Q: What is the starting design, and how does it sit on its target?

The target, a transcriptional regulator from Betaproteobacteria: MDLHKYLTDVEPAVELARRLDVPPPLLSQWRNRVRPVPEGRCVDIEEATNGLVTREELRPDLAKRWAYLRGTAAKDASSEAAA

The starting design, a 94-residue minibinder: MPLSKKEILKLAKKALKKNKKGLKELSKQGVTDKQFAKGAGYIMLVDEGLVDPKKYSYKDILGDRKDLKEAKEIFDEYAKIMEKLIKEDRKANQ

A: All the structures and binding outcomes here come from computation, and none from measurement. On the binder's first helix, L26 rests against target P24, P25 and S28, while N19, E25 and Q29 form hydrogen bonds. On the second, F36, Y42 and I43 meet the target stretch from P23 to L26, and D47 forms a salt bridge with target R35. From the third, Y58 and K59 reach target P23 and D21.

Q: Binder G39, in the second helix, only grazes target P23 and P25. What does the mutation G39→P do?

A: It is expected to hurt. The proline meets both target prolines, but binder Y58 and K59 lose their contacts. Proline lacks a backbone NH, so it may distort the helix and shift its neighbours.

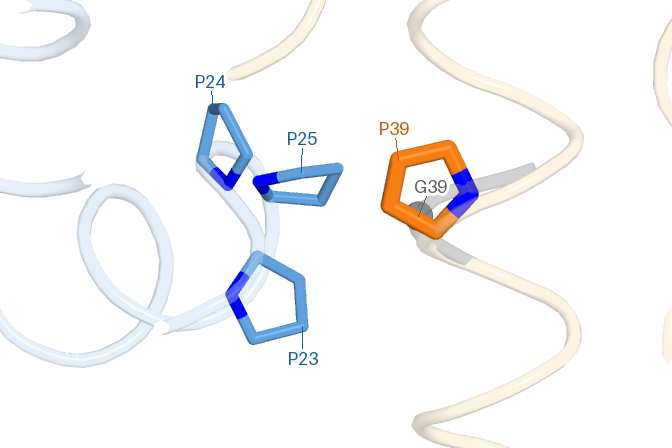
Binder G39→P beside target P23, P24 and P25, with the old side chain gray, the new one orange and target residues blue. Throughout, dashed lines are the polar contacts of just the one model drawn; the text follows the consensus of the predictions, so the two can differ.

Q: Binder F36 lies against target P25. What about F36→L?

A: Predicted binding stays about level. Leucine only brushes P25 and binder Q29 loses its backbone hydrogen bonds, but binder L23 now reaches P25 and the third helix gains contacts. These shifts may cancel out.

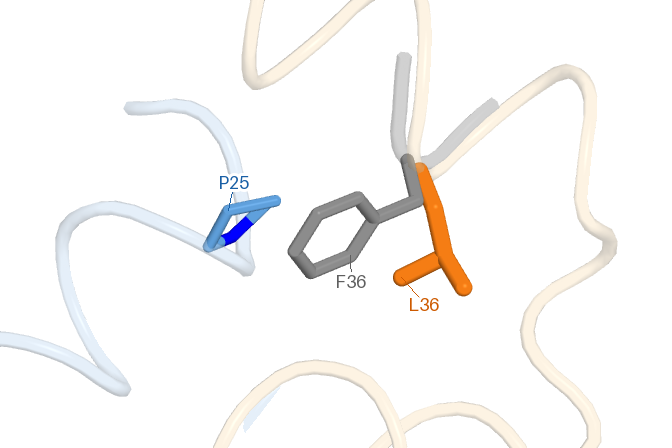
Binder F36→L with target P25.

Q: Binder Q29 touches target P12 and V14 and hydrogen-bonds to the backbone of A13 and V14. How does Q29→M fare?

A: It is expected to make little difference. Methionine lies against A13 and V14 without those bonds, and binder E25 gains one to target S28. Glutamine's bonds seem replaceable.

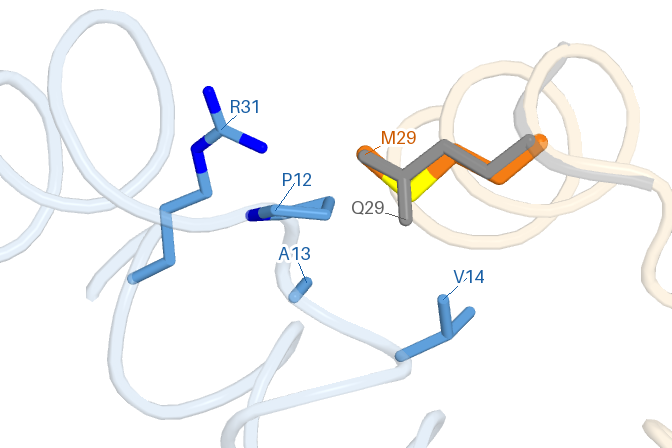
Binder Q29→M near target P12, A13, V14 and R31.

Q: What if D47→L replaces the binder's salt-bridge partner for target R35?

A: That is expected to hurt. Leucine still touches R35, and binder K18 comes away from target V34. Nonpolar contact is probably a poor substitute for pairing with the arginine's charge.

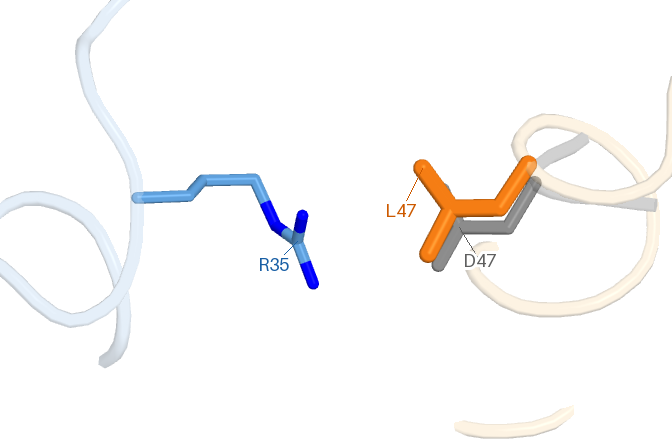
Binder D47→L with target R35.

Q: Back at binder Q29, which contacts target P12 to V14, what does Q29→K do?

A: No real change is expected. Lysine keeps no lasting contact with the target, which suggests that the glutamine contributes little overall.

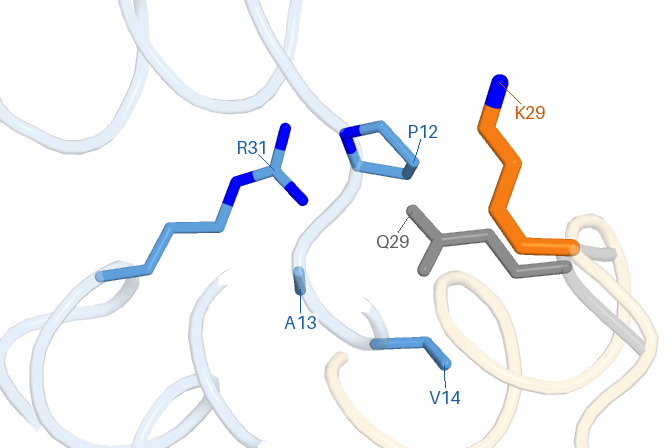
Binder Q29→K near target P12, A13, V14 and R31.

Q: On the third helix, binder K59 leans on target D21. And K59→N?

A: The variant is predicted to bind much like the running best. Asparagine hydrogen-bonds to D21, so a positive charge seems unnecessary here.

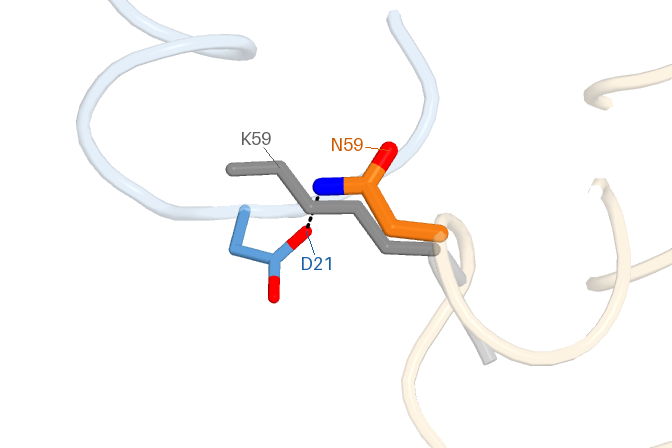
Binder K59→N with target D21.

Q: Binder S57, in a loop, skims the same D21. What happens with S57→A?

A: The mutation is expected to be neutral. Alanine skims D21 just as lightly, so the serine hydroxyl probably adds little.

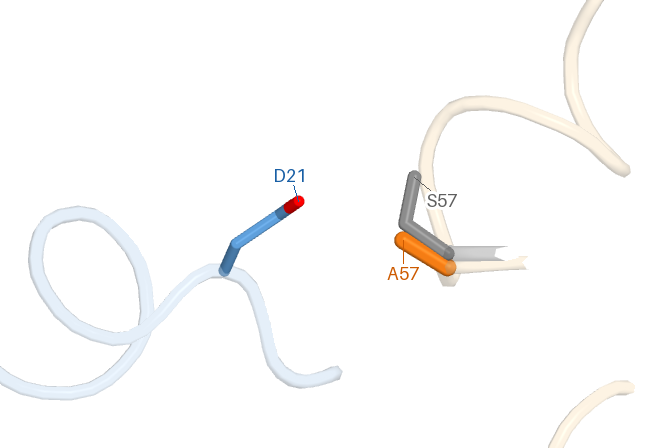
Binder S57→A with target D21.

Q: Binder D47 pairs with target R35. How does D47→N compare?

A: The model expects it to hurt. Asparagine is about the same size and hydrogen-bonds to R35, but it cannot form a salt bridge. Taken with the leucine variant, this points to the negative charge as what counts.

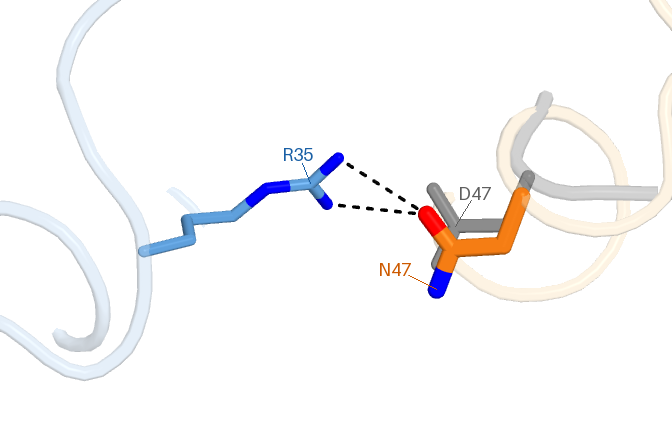
Binder D47→N with target R35.

Q: Binder I43 sits against target P25 and L26. What comes of I43→T?

A: This is expected to hurt. Threonine makes only faint contact with target P23, L26, Q29 and R35. Elsewhere, binder E25 gains a hydrogen bond to target S28, and binder K18 leaves target V34. The smaller, more polar side chain probably underfills a hydrophobic spot.

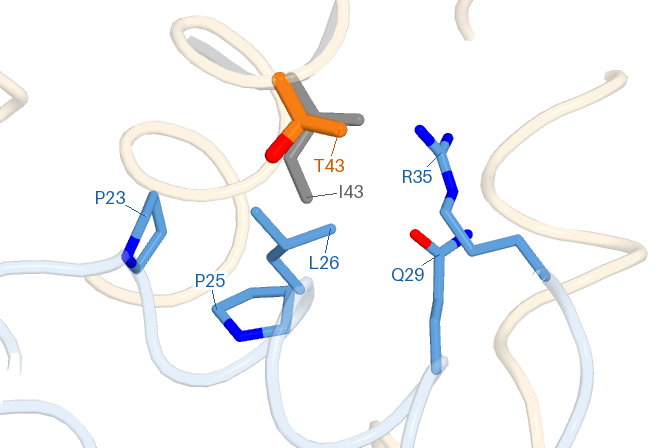
Binder I43→T among target P23, P25, L26, Q29 and R35.

Q: The binder's own L26 nestles against target P24, P25 and S28. What about L26→E?

A: It is expected to hurt badly. Glutamate keeps only the contact with P24. Proline rings offer a charged group nothing to replace the water it would give up, which may explain the cost.

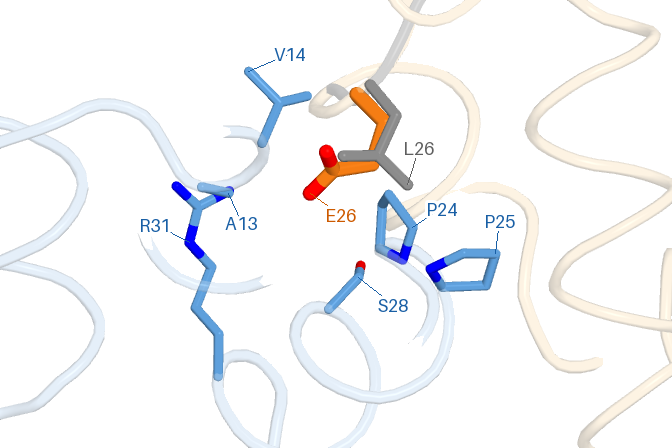
Binder L26→E near target P24, P25, S28 and R31.

Q: And L26→A, at that same binder position against target P24, P25 and S28?

A: Alanine is also expected to hurt a great deal. It holds no stable contact, and binder Q29 shifts against target A13, losing its bond to V14. Being nonpolar is apparently not enough without leucine's reach.

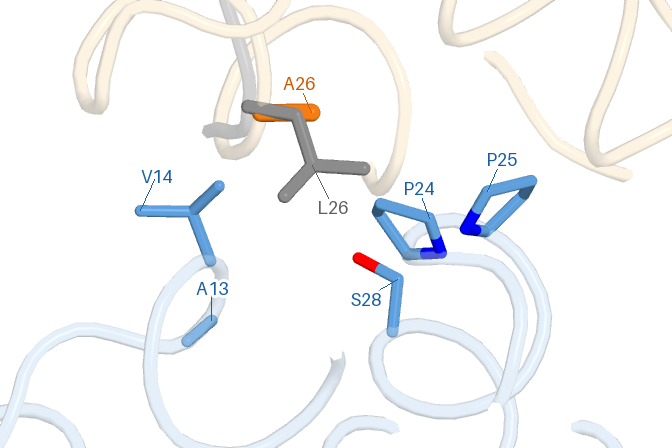
Binder L26→A near target P24, P25 and S28.

Q: What if L26→Q puts glutamine where the binder's leucine meets those residues?

A: That is expected to hurt severely. The prediction cannot place this variant on the target reliably, so there are no contacts to interpret. The result does fit a need for hydrophobic bulk here.

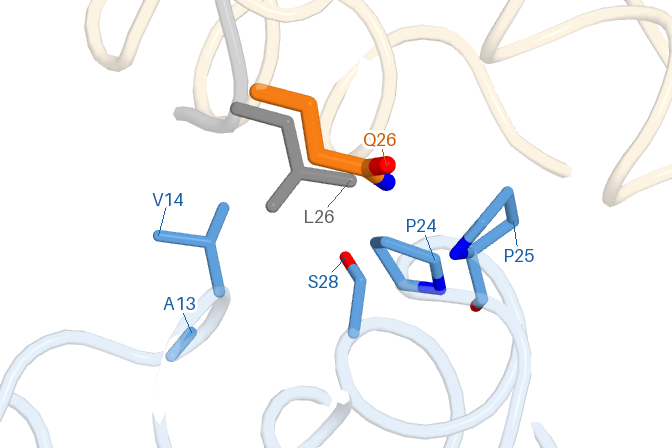
Binder L26→Q near target P24, P25 and S28.

Q: Binder A40, in the second helix, hardly reaches target P25. What does A40→M do?

A: It is expected to help, and this variant becomes the running best. Methionine settles against P25, although binder K18 loses touch with target V34. The longer, flexible side chain probably covers proline surface that alanine leaves exposed.

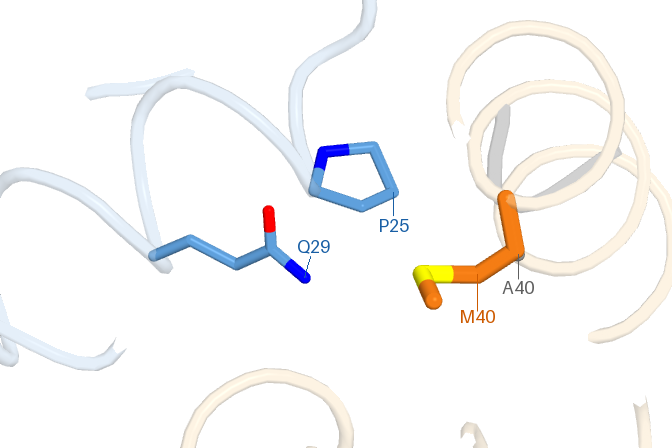
Binder A40→M with target P25 and Q29.

Q: With M40 carried forward, binder F36 still lies against target P25. How does F36→V fare?

A: Valine is expected to hurt. It only grazes P25, and added contacts from binder K18 to target V34 and binder V31 to target V14 do not compensate. Its short, branched side chain may suit the helix poorly. Leucine also loosened the P25 contact and was tolerated, though without M40, so the contacts alone leave this unexplained.

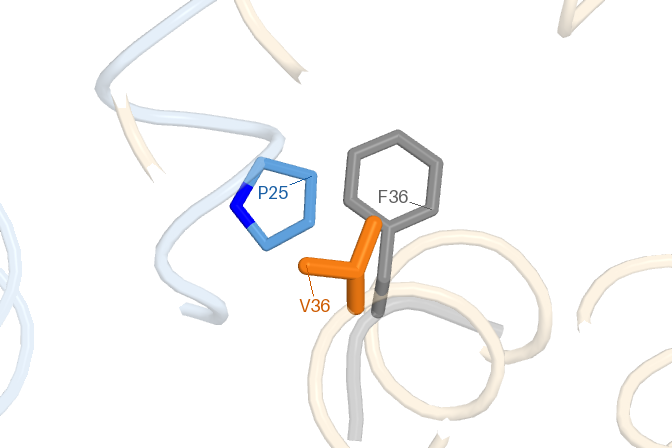
Binder F36→V with target P25.

Q: In the running best, binder I43 touches target P23, P25 and L26. What about I43→R?

A: It is expected to hurt heavily. Arginine keeps contact with target L26 but leaves the prolines and comes up against target R35. Lost hydrophobic contact and repulsion between positive charges probably both contribute.

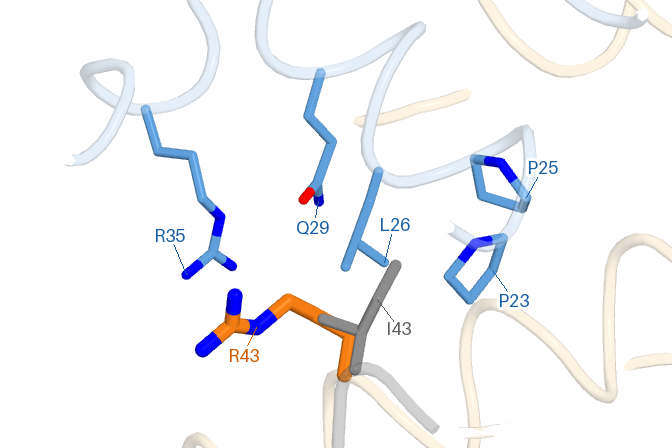
Binder I43→R among target P23, P25, L26, Q29 and R35.

Q: Binder Q29 now touches target P12 and hydrogen-bonds to the backbone of V14. What does Q29→L give?

A: Predicted binding is essentially unchanged. Leucine rests on P12 and V14, while binder K59 leaves target D21. As with methionine, nonpolar contact here seems worth no more than what glutamine offers.

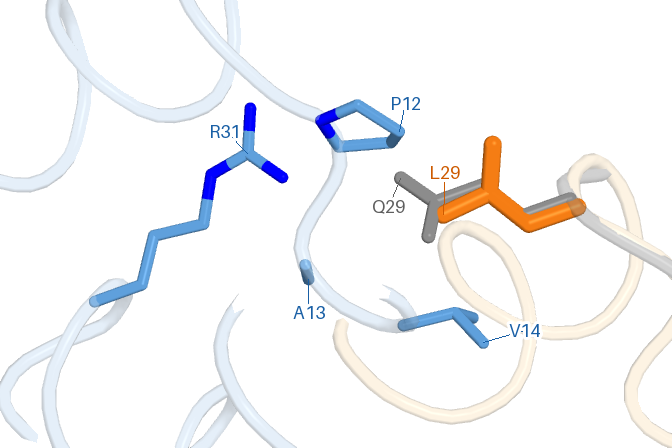
Binder Q29→L near target P12, A13, V14 and R31.

Q: Binder L26 still meets target P24, P25 and S28. How about L26→F?

A: The mutation is expected to hurt sharply. The ring touches P24 and S28 and extends to target A13 and V14, but it misses P25, and binder E25 loses its hydrogen bond to target N32. The site seems to need leucine's shape as well as its nonpolar character.

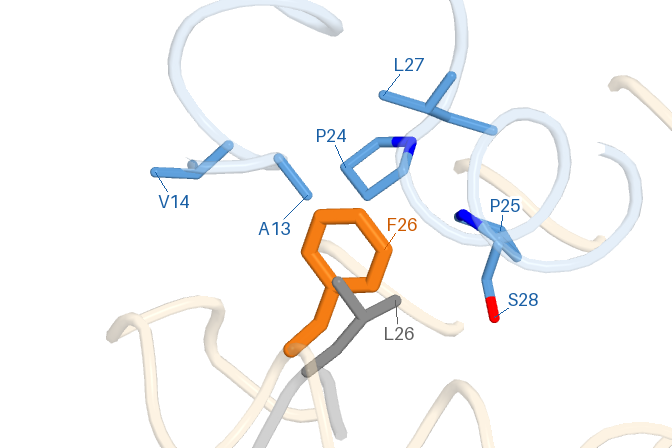
Binder L26→F among target A13, V14, P24, P25 and S28.

Q: Binder G39 remains in faint contact with target P23 and P25. What happens with G39→V?

A: It is expected neither to help nor to hurt. Valine meets both prolines, but binder N19, Y42 and I43 lose contact with target Q29, P23 and P25, respectively. It may simply displace its neighbours. Since a side chain is tolerated here, proline's cost more likely comes from the backbone.

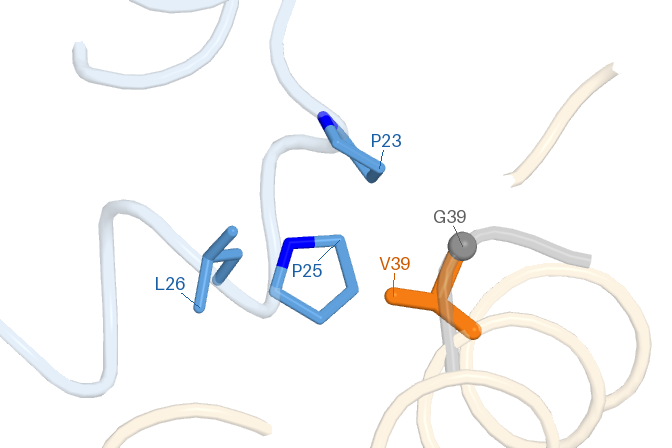
Binder G39→V with target P23, P25 and L26.

Q: Binder Q29 touches target P12 and bonds to the backbone of V14. What does Q29→E do?

A: It is expected to help, making this variant the running best. Glutamate lies against target P12, A13 and V14 and hydrogen-bonds to the backbone of A13 and V14. Those residues begin a helix, where free NH groups tend to welcome a negative charge. That could explain why glutamate improves on glutamine when methionine, lysine and leucine do not.

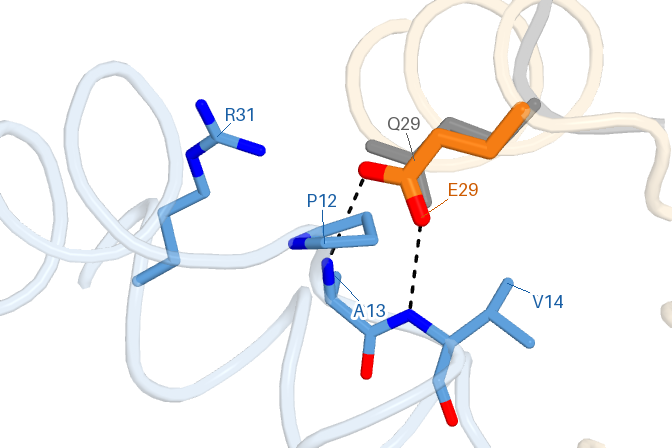
Binder Q29→E near target P12, A13, V14 and R31.

Q: Which design is best overall?

A: The one carrying A40→M and Q29→E, which is predicted to bind far better than the start. Its interface is modelled with confidence and also includes a salt bridge from binder E25 to target R31.

Its sequence: MPLSKKEILKLAKKALKKNKKGLKELSKEGVTDKQFAKGMGYIMLVDEGLVDPKKYSYKDILGDRKDLKEAKEIFDEYAKIMEKLIKEDRKANQ

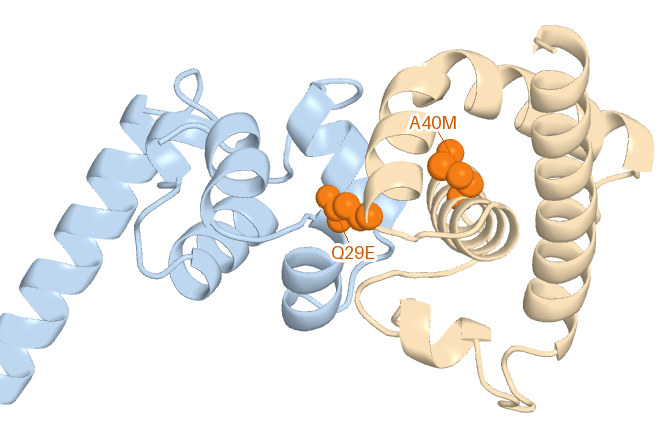
The whole final complex, with the target pale blue, the binder pale orange and the side chains that differ from the start as orange spheres.

Q: What does this target want from a binder?

A: The predictions favor well-fitted hydrophobic side chains around target P23 to L26. On the binder, that means leucine at 26, the position least tolerant of change, with isoleucine at 43, methionine at 40 and a large nonpolar residue such as phenylalanine at 36. They also favor acidic side chains on either side of this patch: aspartate at 47 for target R35, and glutamate at 29 for the backbone of target A13 and V14. Binder positions 57 and 59 look forgiving, on the evidence of one mutation each.

The predictions argue against polar, small or aromatic replacements at binder position 26, a smaller polar residue or a positive charge at 43, valine at 36, proline at 39 and any loss of the charge at 47.